Researcher: The target is an FAD-dependent oxidoreductase from Propionibacteriaceae, possibly one domain of it: MTSKHFEAIIIGGGQAGLATAYYLLRAGVDTLVLDDQEDAGGAWRHVWPSMTLFSTAEFSSLPGKPMPAYEGFPPSDHVIDYLADYEQRYRIPVERPVHVDRVERVDGGYRLHAGDRSWTAPHVVAATGT

The starting nanobody, numbered sequentially, is: DVQLVESGGGLVQPGGSLRLSCAASESIFELNVLAWYRQGPGEQRELVAVIISESLPLYADSVKGRFTISRDNAKNMVYLLMSNLRPEDTAVYYCNRIGEIPWGQGTQVTVSS

Here is the predicted structure of the unmutated complex.
Amino acid sequence: MTSKHFEAIIIGGGQAGLATAYYLLRAGVDTLVLDDQEDAGGAWRHVWPSMTLFSTAEFSSLPGKPMPAYEGFPPSDHVIDYLADYEQRYRIPVERPVHVDRVERVDGGYRLHAGDRSWTAPHVVAATGT
Amino acid sequence: DVQLVESGGGLVQPGGSLRLSCAASESIFELNVLAWYRQGPGEQRELVAVIISESLPLYADSVKGRFTISRDNAKNMVYLLMSNLRPEDTAVYYCNRIGEIPWGQGTQVTVSS
């Protein structure tokens, strides 16, 4: 099997991707997240060790699950752990590592490529940031 | 980068309606997810509505059935039609591509009798 079909495919497994997946799954949309990182945590895996959120944990939550309490501003590893737990809590289907290298428009949607692997979906979300 | 500018906020009575607009400075990449967020006084910013394509809107439970998000990629516009407004809808509303920072100025919506 060289191609799999989903209703929606999200490119990126960071905060934006997981929030989008949460809402899609609640709406009953057959959803897959493709993330190019080895593990959960998104962009936070690559920030300076001293970097923290500019908000307390109680104000930094994704939908459905509050970020665990932290005294002061959360560091990157607190955020990474939270995102990993979020994936598990909501059973978000994530395929990792997958580096999507081409997206082509096809009849009825899109085809995504990562080397010899491919997927199709009528809805594709670019949640990689920058 | 594309800049997104919110407008259309104002003072409205409970039960009223407003239409918020979000203008992009240049073409919006069609795979980018556009969203409306809001932040009330002393509250965290919350996702209100998401529009993945012209045909797939998603809503937070608190606004479902009252708010309608739409996008017009040809005009570089995203809209939020808010109906049956309640005092708890009072907030600064922000438009952004989902997951993007920084935030714009937002547009203030105040619902009071």

Modeller: Every structure and outcome here is a computed prediction, not a laboratory measurement.

Researcher: What does p.Leu31Phe do in the binder's CDR1 loop?

Modeller: Leu31 has no assignable contacts, because the starting design has no reliable placement. Predicted binding is improved, and the edit is kept. Phe31 lies against target Val103, Tyr110, Val124 and Ala126, with a backbone-to-backbone hydrogen bond to Ala126. The broad ring probably anchors the loop on these largely nonpolar strand residues.

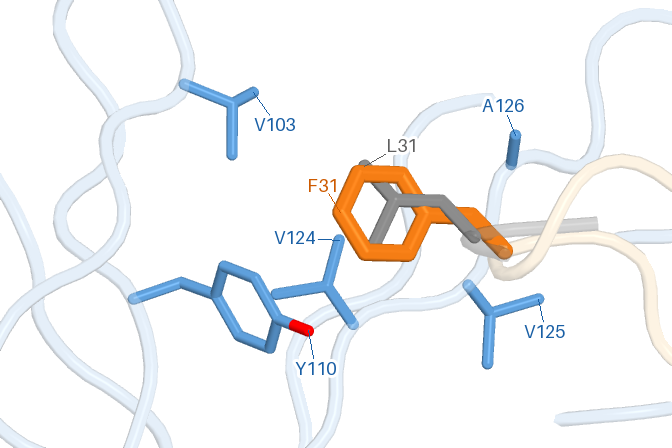
Binder p.Leu31Phe, old side chain gray and new orange, with target Val103, Tyr110, Val124 and Ala126 in blue. The close-ups each come from a single predicted structure, whose polar contacts are dashed; only those that persist from model to model count as bonds in the text.

Researcher: What about p.Ser55Gly/p.Leu58Pro/p.Ile98Leu?

Modeller: In CDR2, Ser55 grazes target His123 and Leu58 rests on target Tyr23 and Leu24. CDR3's Ile98 skims the same helix as Leu58. Predicted affinity decreases sharply, and no dependable pose remains. Glycine and proline may disturb CDR2's backbone, though no edit is isolated.

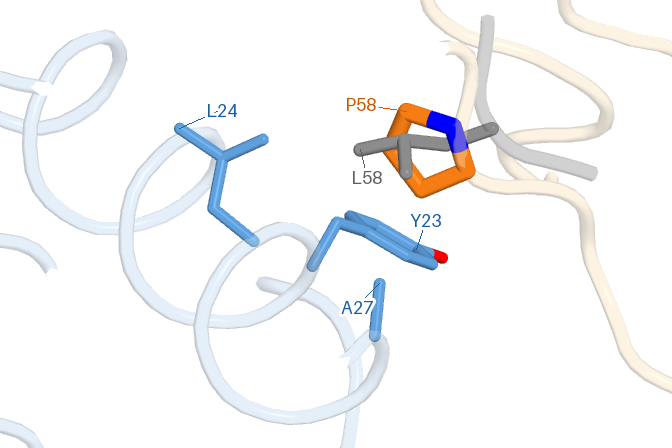
Binder p.Leu58Pro beside target Tyr23, Leu24 and Ala27.

Researcher: And p.Val33Leu alone?

Modeller: Val33, in CDR1, contacts target Val125. This candidate is much less likely to bind, by the model, and cannot be placed reliably. Leucine is also nonpolar, so its extra length or different branching may be the problem.

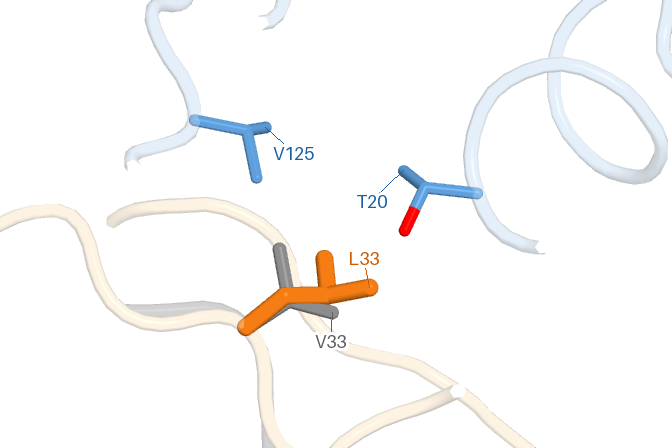
Binder p.Val33Leu with target Thr20 and Val125.

Researcher: How does p.Phe31Ser/p.Ile52Thr/p.Leu56Val fare?

Modeller: Phe31 covers the target's strands, while in CDR2 Ile52 meets target Leu24 and Val125, and Leu56 meets target His123. Predicted binding is greatly reduced, with no settled pose. Shrinking three hydrophobic side chains together probably sacrifices too much buried surface.

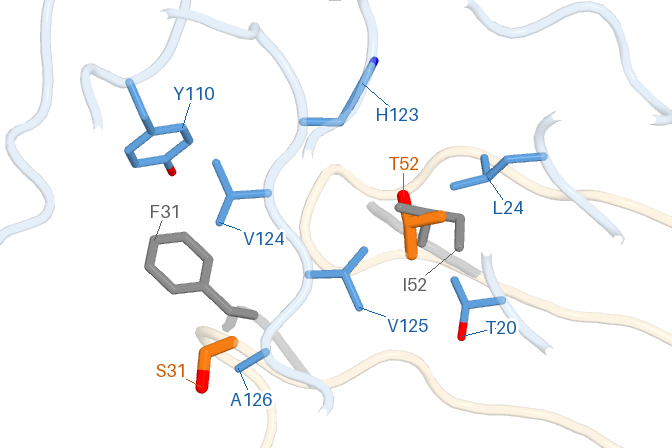
Binder p.Phe31Ser/p.Ile52Thr overlaid on the earlier pose, with target Leu24, Tyr110 and Val125.

Researcher: What happens with p.Ile52Asn?

Modeller: Ile52 bridges the target's helix at Leu24 and strand at Val125. The edit is predicted to destabilize the complex, and the placement becomes uncertain. A polar amide probably suits those two hydrocarbon side chains poorly.

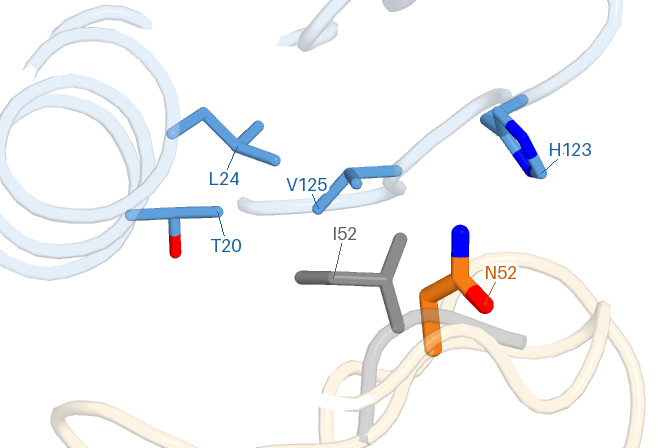
Binder p.Ile52Asn overlaid on the earlier pose, with target Leu24 and Val125.

Researcher: And p.Phe29Leu/p.Leu58Lys/p.Gly99Ile?

Modeller: CDR1's Phe29 touches target Ala126, Leu58 sits on target Tyr23 and Leu24, and CDR3's Gly99 brushes target Ala16 and Thr130. Predicted affinity decreases steeply, leaving no trustworthy pose. Losing a ring or bringing charge against the helix could be responsible, but the effects cannot be separated.

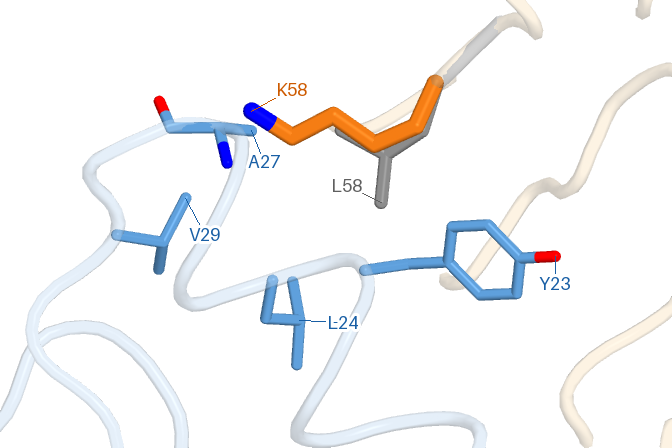
Binder p.Leu58Lys overlaid on the earlier pose, with target Tyr23, Leu24 and Ala27.

Researcher: What of p.Glu30Met/p.Asn32Ser/p.Val33Tyr, all in CDR1?

Modeller: Glu30 forms a salt bridge with target Arg105 and a hydrogen bond to target Tyr110. Asn32 grazes target Ala126, and Val33 meets target Val125. Predicted binding is reduced, and the new contacts are unresolved. The lost charge or crowding at position 33 may contribute.

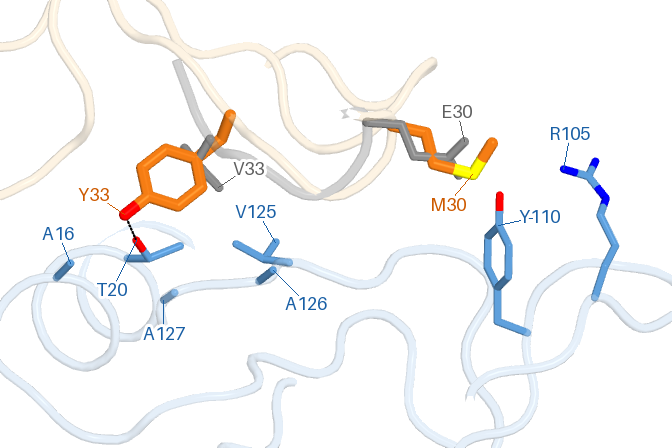
Binder p.Glu30Met/p.Val33Tyr with target Arg105, Tyr110 and Val125.

Researcher: How about p.Ser53Asp/p.Pro57Lys/p.Leu58Val in CDR2?

Modeller: The best design so far still carries only p.Leu31Phe. Its Ser53 hydrogen-bonds to target His123, Pro57 has no steady partner, and Leu58 contacts target Tyr23 and Leu24. Predicted binding is greatly improved, and all three edits carry forward.

Asp53 keeps the hydrogen bond, Lys57 has no lasting contact, and Val58 meets target Ala27. Elsewhere, binder Ile98 gains packing against target Thr20, while binder Asp61 loses its salt bridge to target Arg26. The binder may settle more comfortably along the helix, but no single edit can take the credit.

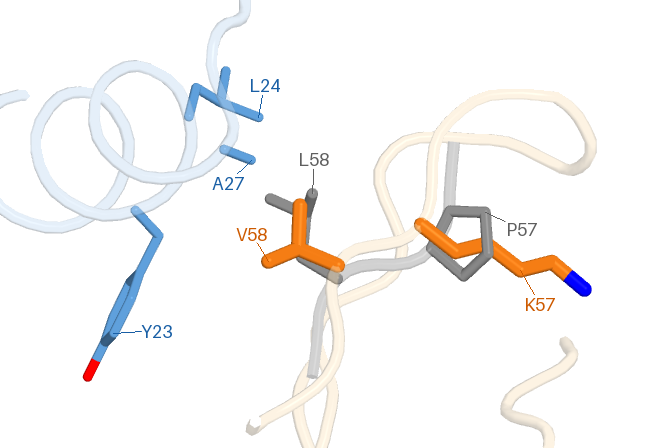
Binder p.Pro57Lys/p.Leu58Val with target Tyr23, Leu24 and Ala27.

Researcher: What does p.Val50Tyr do?

Modeller: Val50, in CDR2, only brushes target Tyr23. Predicted affinity decreases. Tyr50 presses against target Tyr23 and Leu24 and hydrogen-bonds to their backbone, but binder Phe29 loses its packing on target Ala126, and binder Glu30 its hydrogen bond to target Tyr110. The local gain seems to come at CDR1's expense.

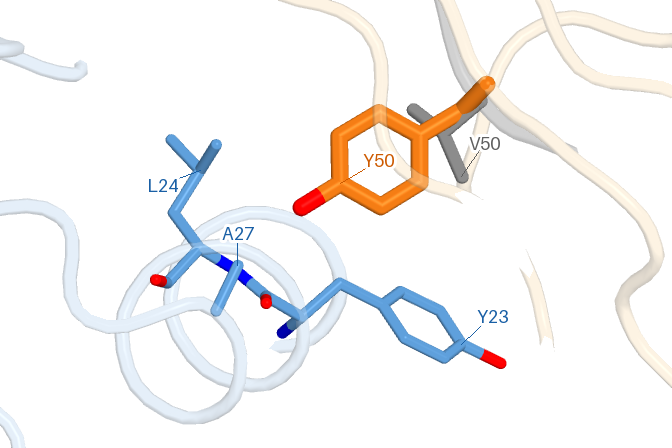
Binder p.Val50Tyr beside target Tyr23, Leu24 and Ala27.

Researcher: And p.Phe31Tyr/p.Asp53Glu/p.Ile98Leu?

Modeller: Phe31 covers target Tyr110 and Val124 through Ala126, Asp53 bonds to target His123, and Ile98 lies on target Ala19, Thr20 and Tyr23. By the model, this candidate is far less likely to bind, and it lacks a reliable pose. Each edit is conservative, suggesting that at least one site needs a precise fit.

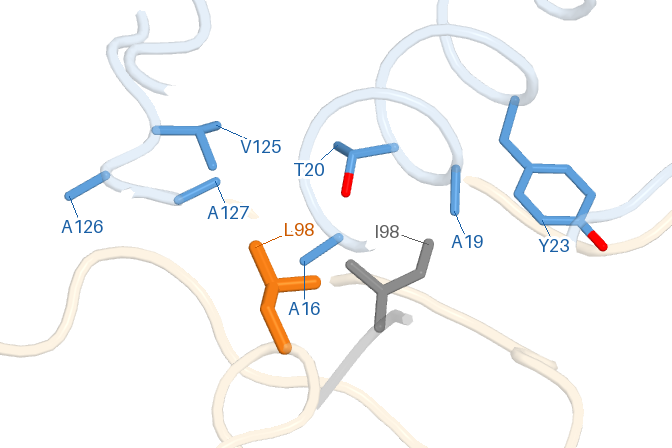
Binder p.Ile98Leu with target Ala19, Thr20 and Tyr23.

Researcher: What about p.Val58Asn?

Modeller: Val58 rests on target Ala27. The edit is predicted to destabilize the complex severely, and no clear placement survives. Alanine's methyl group offers an amide no hydrogen bond, so burying asparagine there is probably costly.

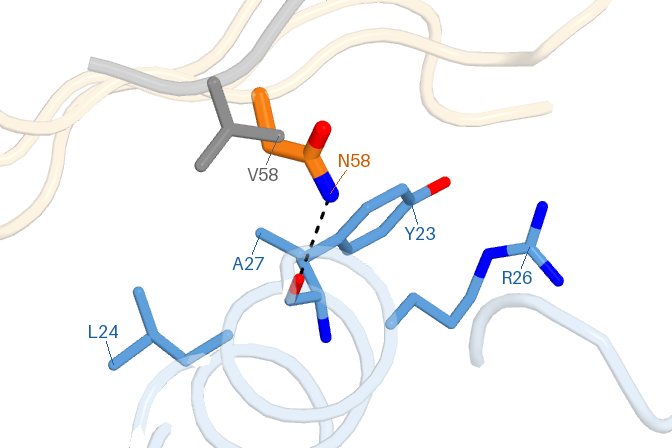
Binder p.Val58Asn with target Tyr23, Arg26 and Ala27.

Researcher: How does p.Ser55Glu/p.Gly99Ile/p.Ile101Pro fare?

Modeller: All three make only glancing contact: binder Ser55 with target His123, Gly99 with target Ala16, and CDR3's Ile101 with target Ser55, Phe59 and Ser60. Predicted affinity increases, making this the best design so far. Ile99 packs against target Gln15, Ala16 and Ala19, Glu55 still only grazes His123, and Pro101 has no steady partner. The added helix coverage is the likeliest reason, although it is not isolated, and Ile99 also appears in an earlier rejected candidate.

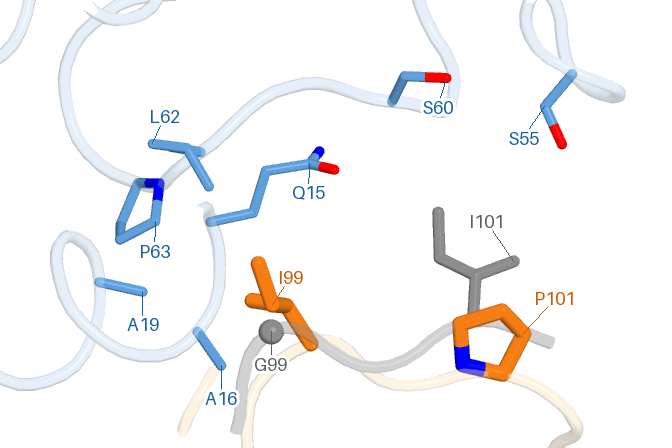
Binder p.Gly99Ile/p.Ile101Pro with target Gln15, Ala16, Ala19 and Ser60.

Researcher: What happens with p.Ile52Tyr?

Modeller: Ile52 still contacts target Leu24 and Val125. Predicted binding is sharply reduced. Tyr52 keeps both partners and adds packing on target Thr20 and a hydrogen bond to its backbone, but binder Leu56 loses target Val29. The ring may displace its neighbour. Together with the asparagine result, this suggests that both size and hydrophobicity matter here.

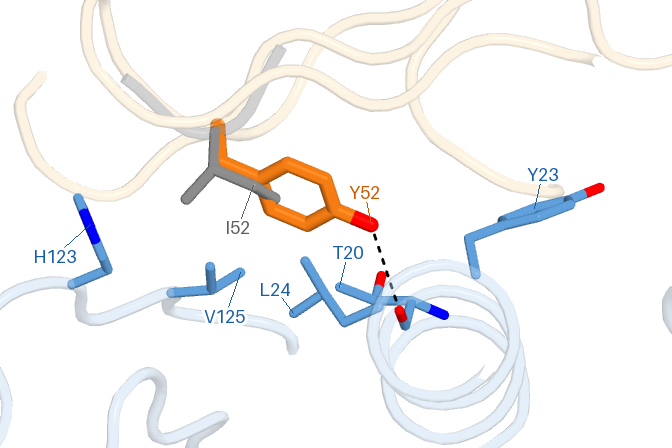
Binder p.Ile52Tyr with target Thr20, Leu24 and Val125.

Researcher: And p.Val33Ser/p.Asp53Tyr/p.Ile99Leu?

Modeller: Val33 meets target Val125, Asp53 touches and hydrogen-bonds to target His123, and Ile99 covers target Gln15, Ala16 and Ala19. Predicted affinity decreases greatly, with no dependable pose. Lost nonpolar contact at 33 or added bulk at 53 could explain it.

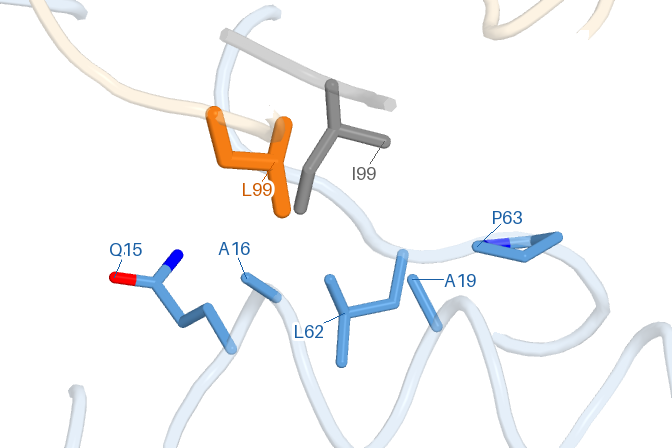
Binder p.Ile99Leu beside target Gln15, Ala16 and Ala19.

Researcher: What of p.Ile52Met/p.Asp53His/p.Leu56Asn?

Modeller: Ile52 contacts target Leu24 and Val125, Asp53 pairs with target His123, and Leu56 touches target Leu24, Val29 and His123. The combination is predicted to destabilize the complex strongly, and its placement is unresolved. It probably disrupts CDR2's fit across helix and strand.

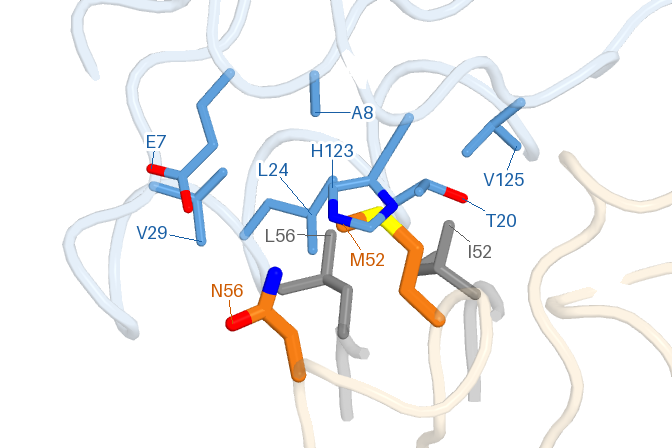
Binder p.Ile52Met/p.Leu56Asn with target Leu24, Val29, His123 and Val125.

Researcher: How about p.Asp53Thr/p.Ile99Leu/p.Glu100Gly?

Modeller: Asp53 bonds to target His123, Ile99 lies on target Gln15, Ala16 and Ala19, and CDR3's Glu100 has no regular partner. This candidate is less likely to bind, by the model. Thr53 and Leu99 keep those interactions, Leu99 adds target Leu62, and Gly100 remains unengaged, so the contacts do not explain the decline.

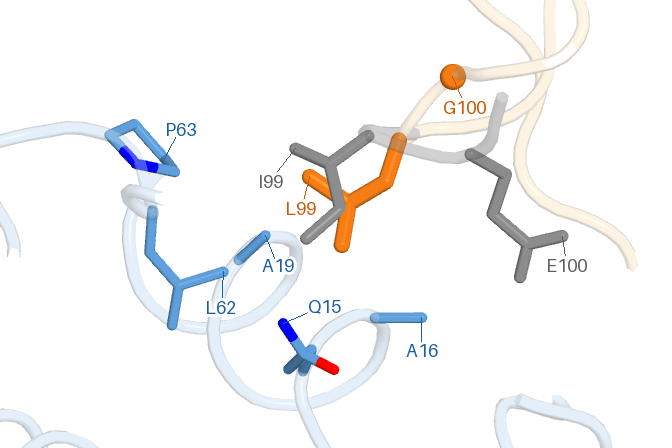
Binder p.Ile99Leu/p.Glu100Gly with target Gln15, Ala16, Ala19 and Leu62.

Researcher: Which design is best overall?

Modeller: It combines p.Leu31Phe, p.Ser53Asp/p.Pro57Lys/p.Leu58Val and p.Ser55Glu/p.Gly99Ile/p.Ile101Pro. Predicted binding is greatly improved over the start, with moderate confidence in the interface. Its sequence is: DVQLVESGGGLVQPGGSLRLSCAASESIFEFNVLAWYRQGPGEQRELVAVIIDEELKVYADSVKGRFTISRDNAKNMVYLLMSNLRPEDTAVYYCNRIIEPPWGQGTQVTVSS

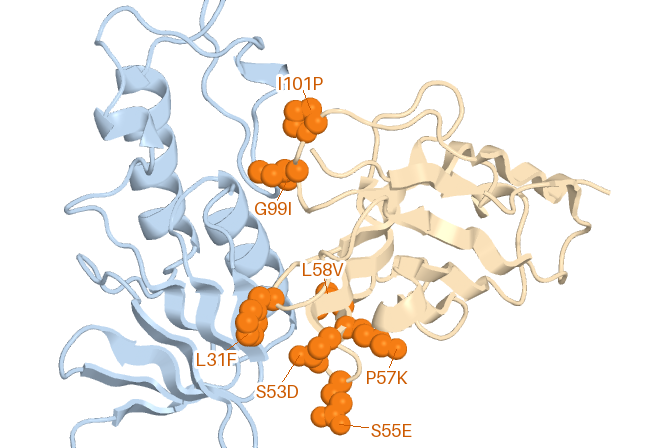
The final complex, target pale blue and binder pale orange, with side chains that differ from the start as orange spheres.

Researcher: What does this target want from a binder?

Modeller: The predictions favor a closely fitted, mostly hydrophobic surface spanning the target's strands and helix. On the strands, that means phenylalanine at binder position 31, with its backbone bond to target Ala126, and compact valine at 33. Binder Ile52 and Leu56 supply medium aliphatic side chains around target Leu24, while Asp53 hydrogen-bonds to target His123. Along the helix, binder Val58 meets Ala27, framework Leu47 meets Tyr23, and Ile98 and Ile99 cover the face from Gln15 to Tyr23.

The predictions disfavor asparagine at 52 or 58, leucine at 33, and tyrosine at 50 or 52, where new local contacts come with losses elsewhere. Preferences at 53, 56, 98 and 99 are less certain, because those positions change only alongside others.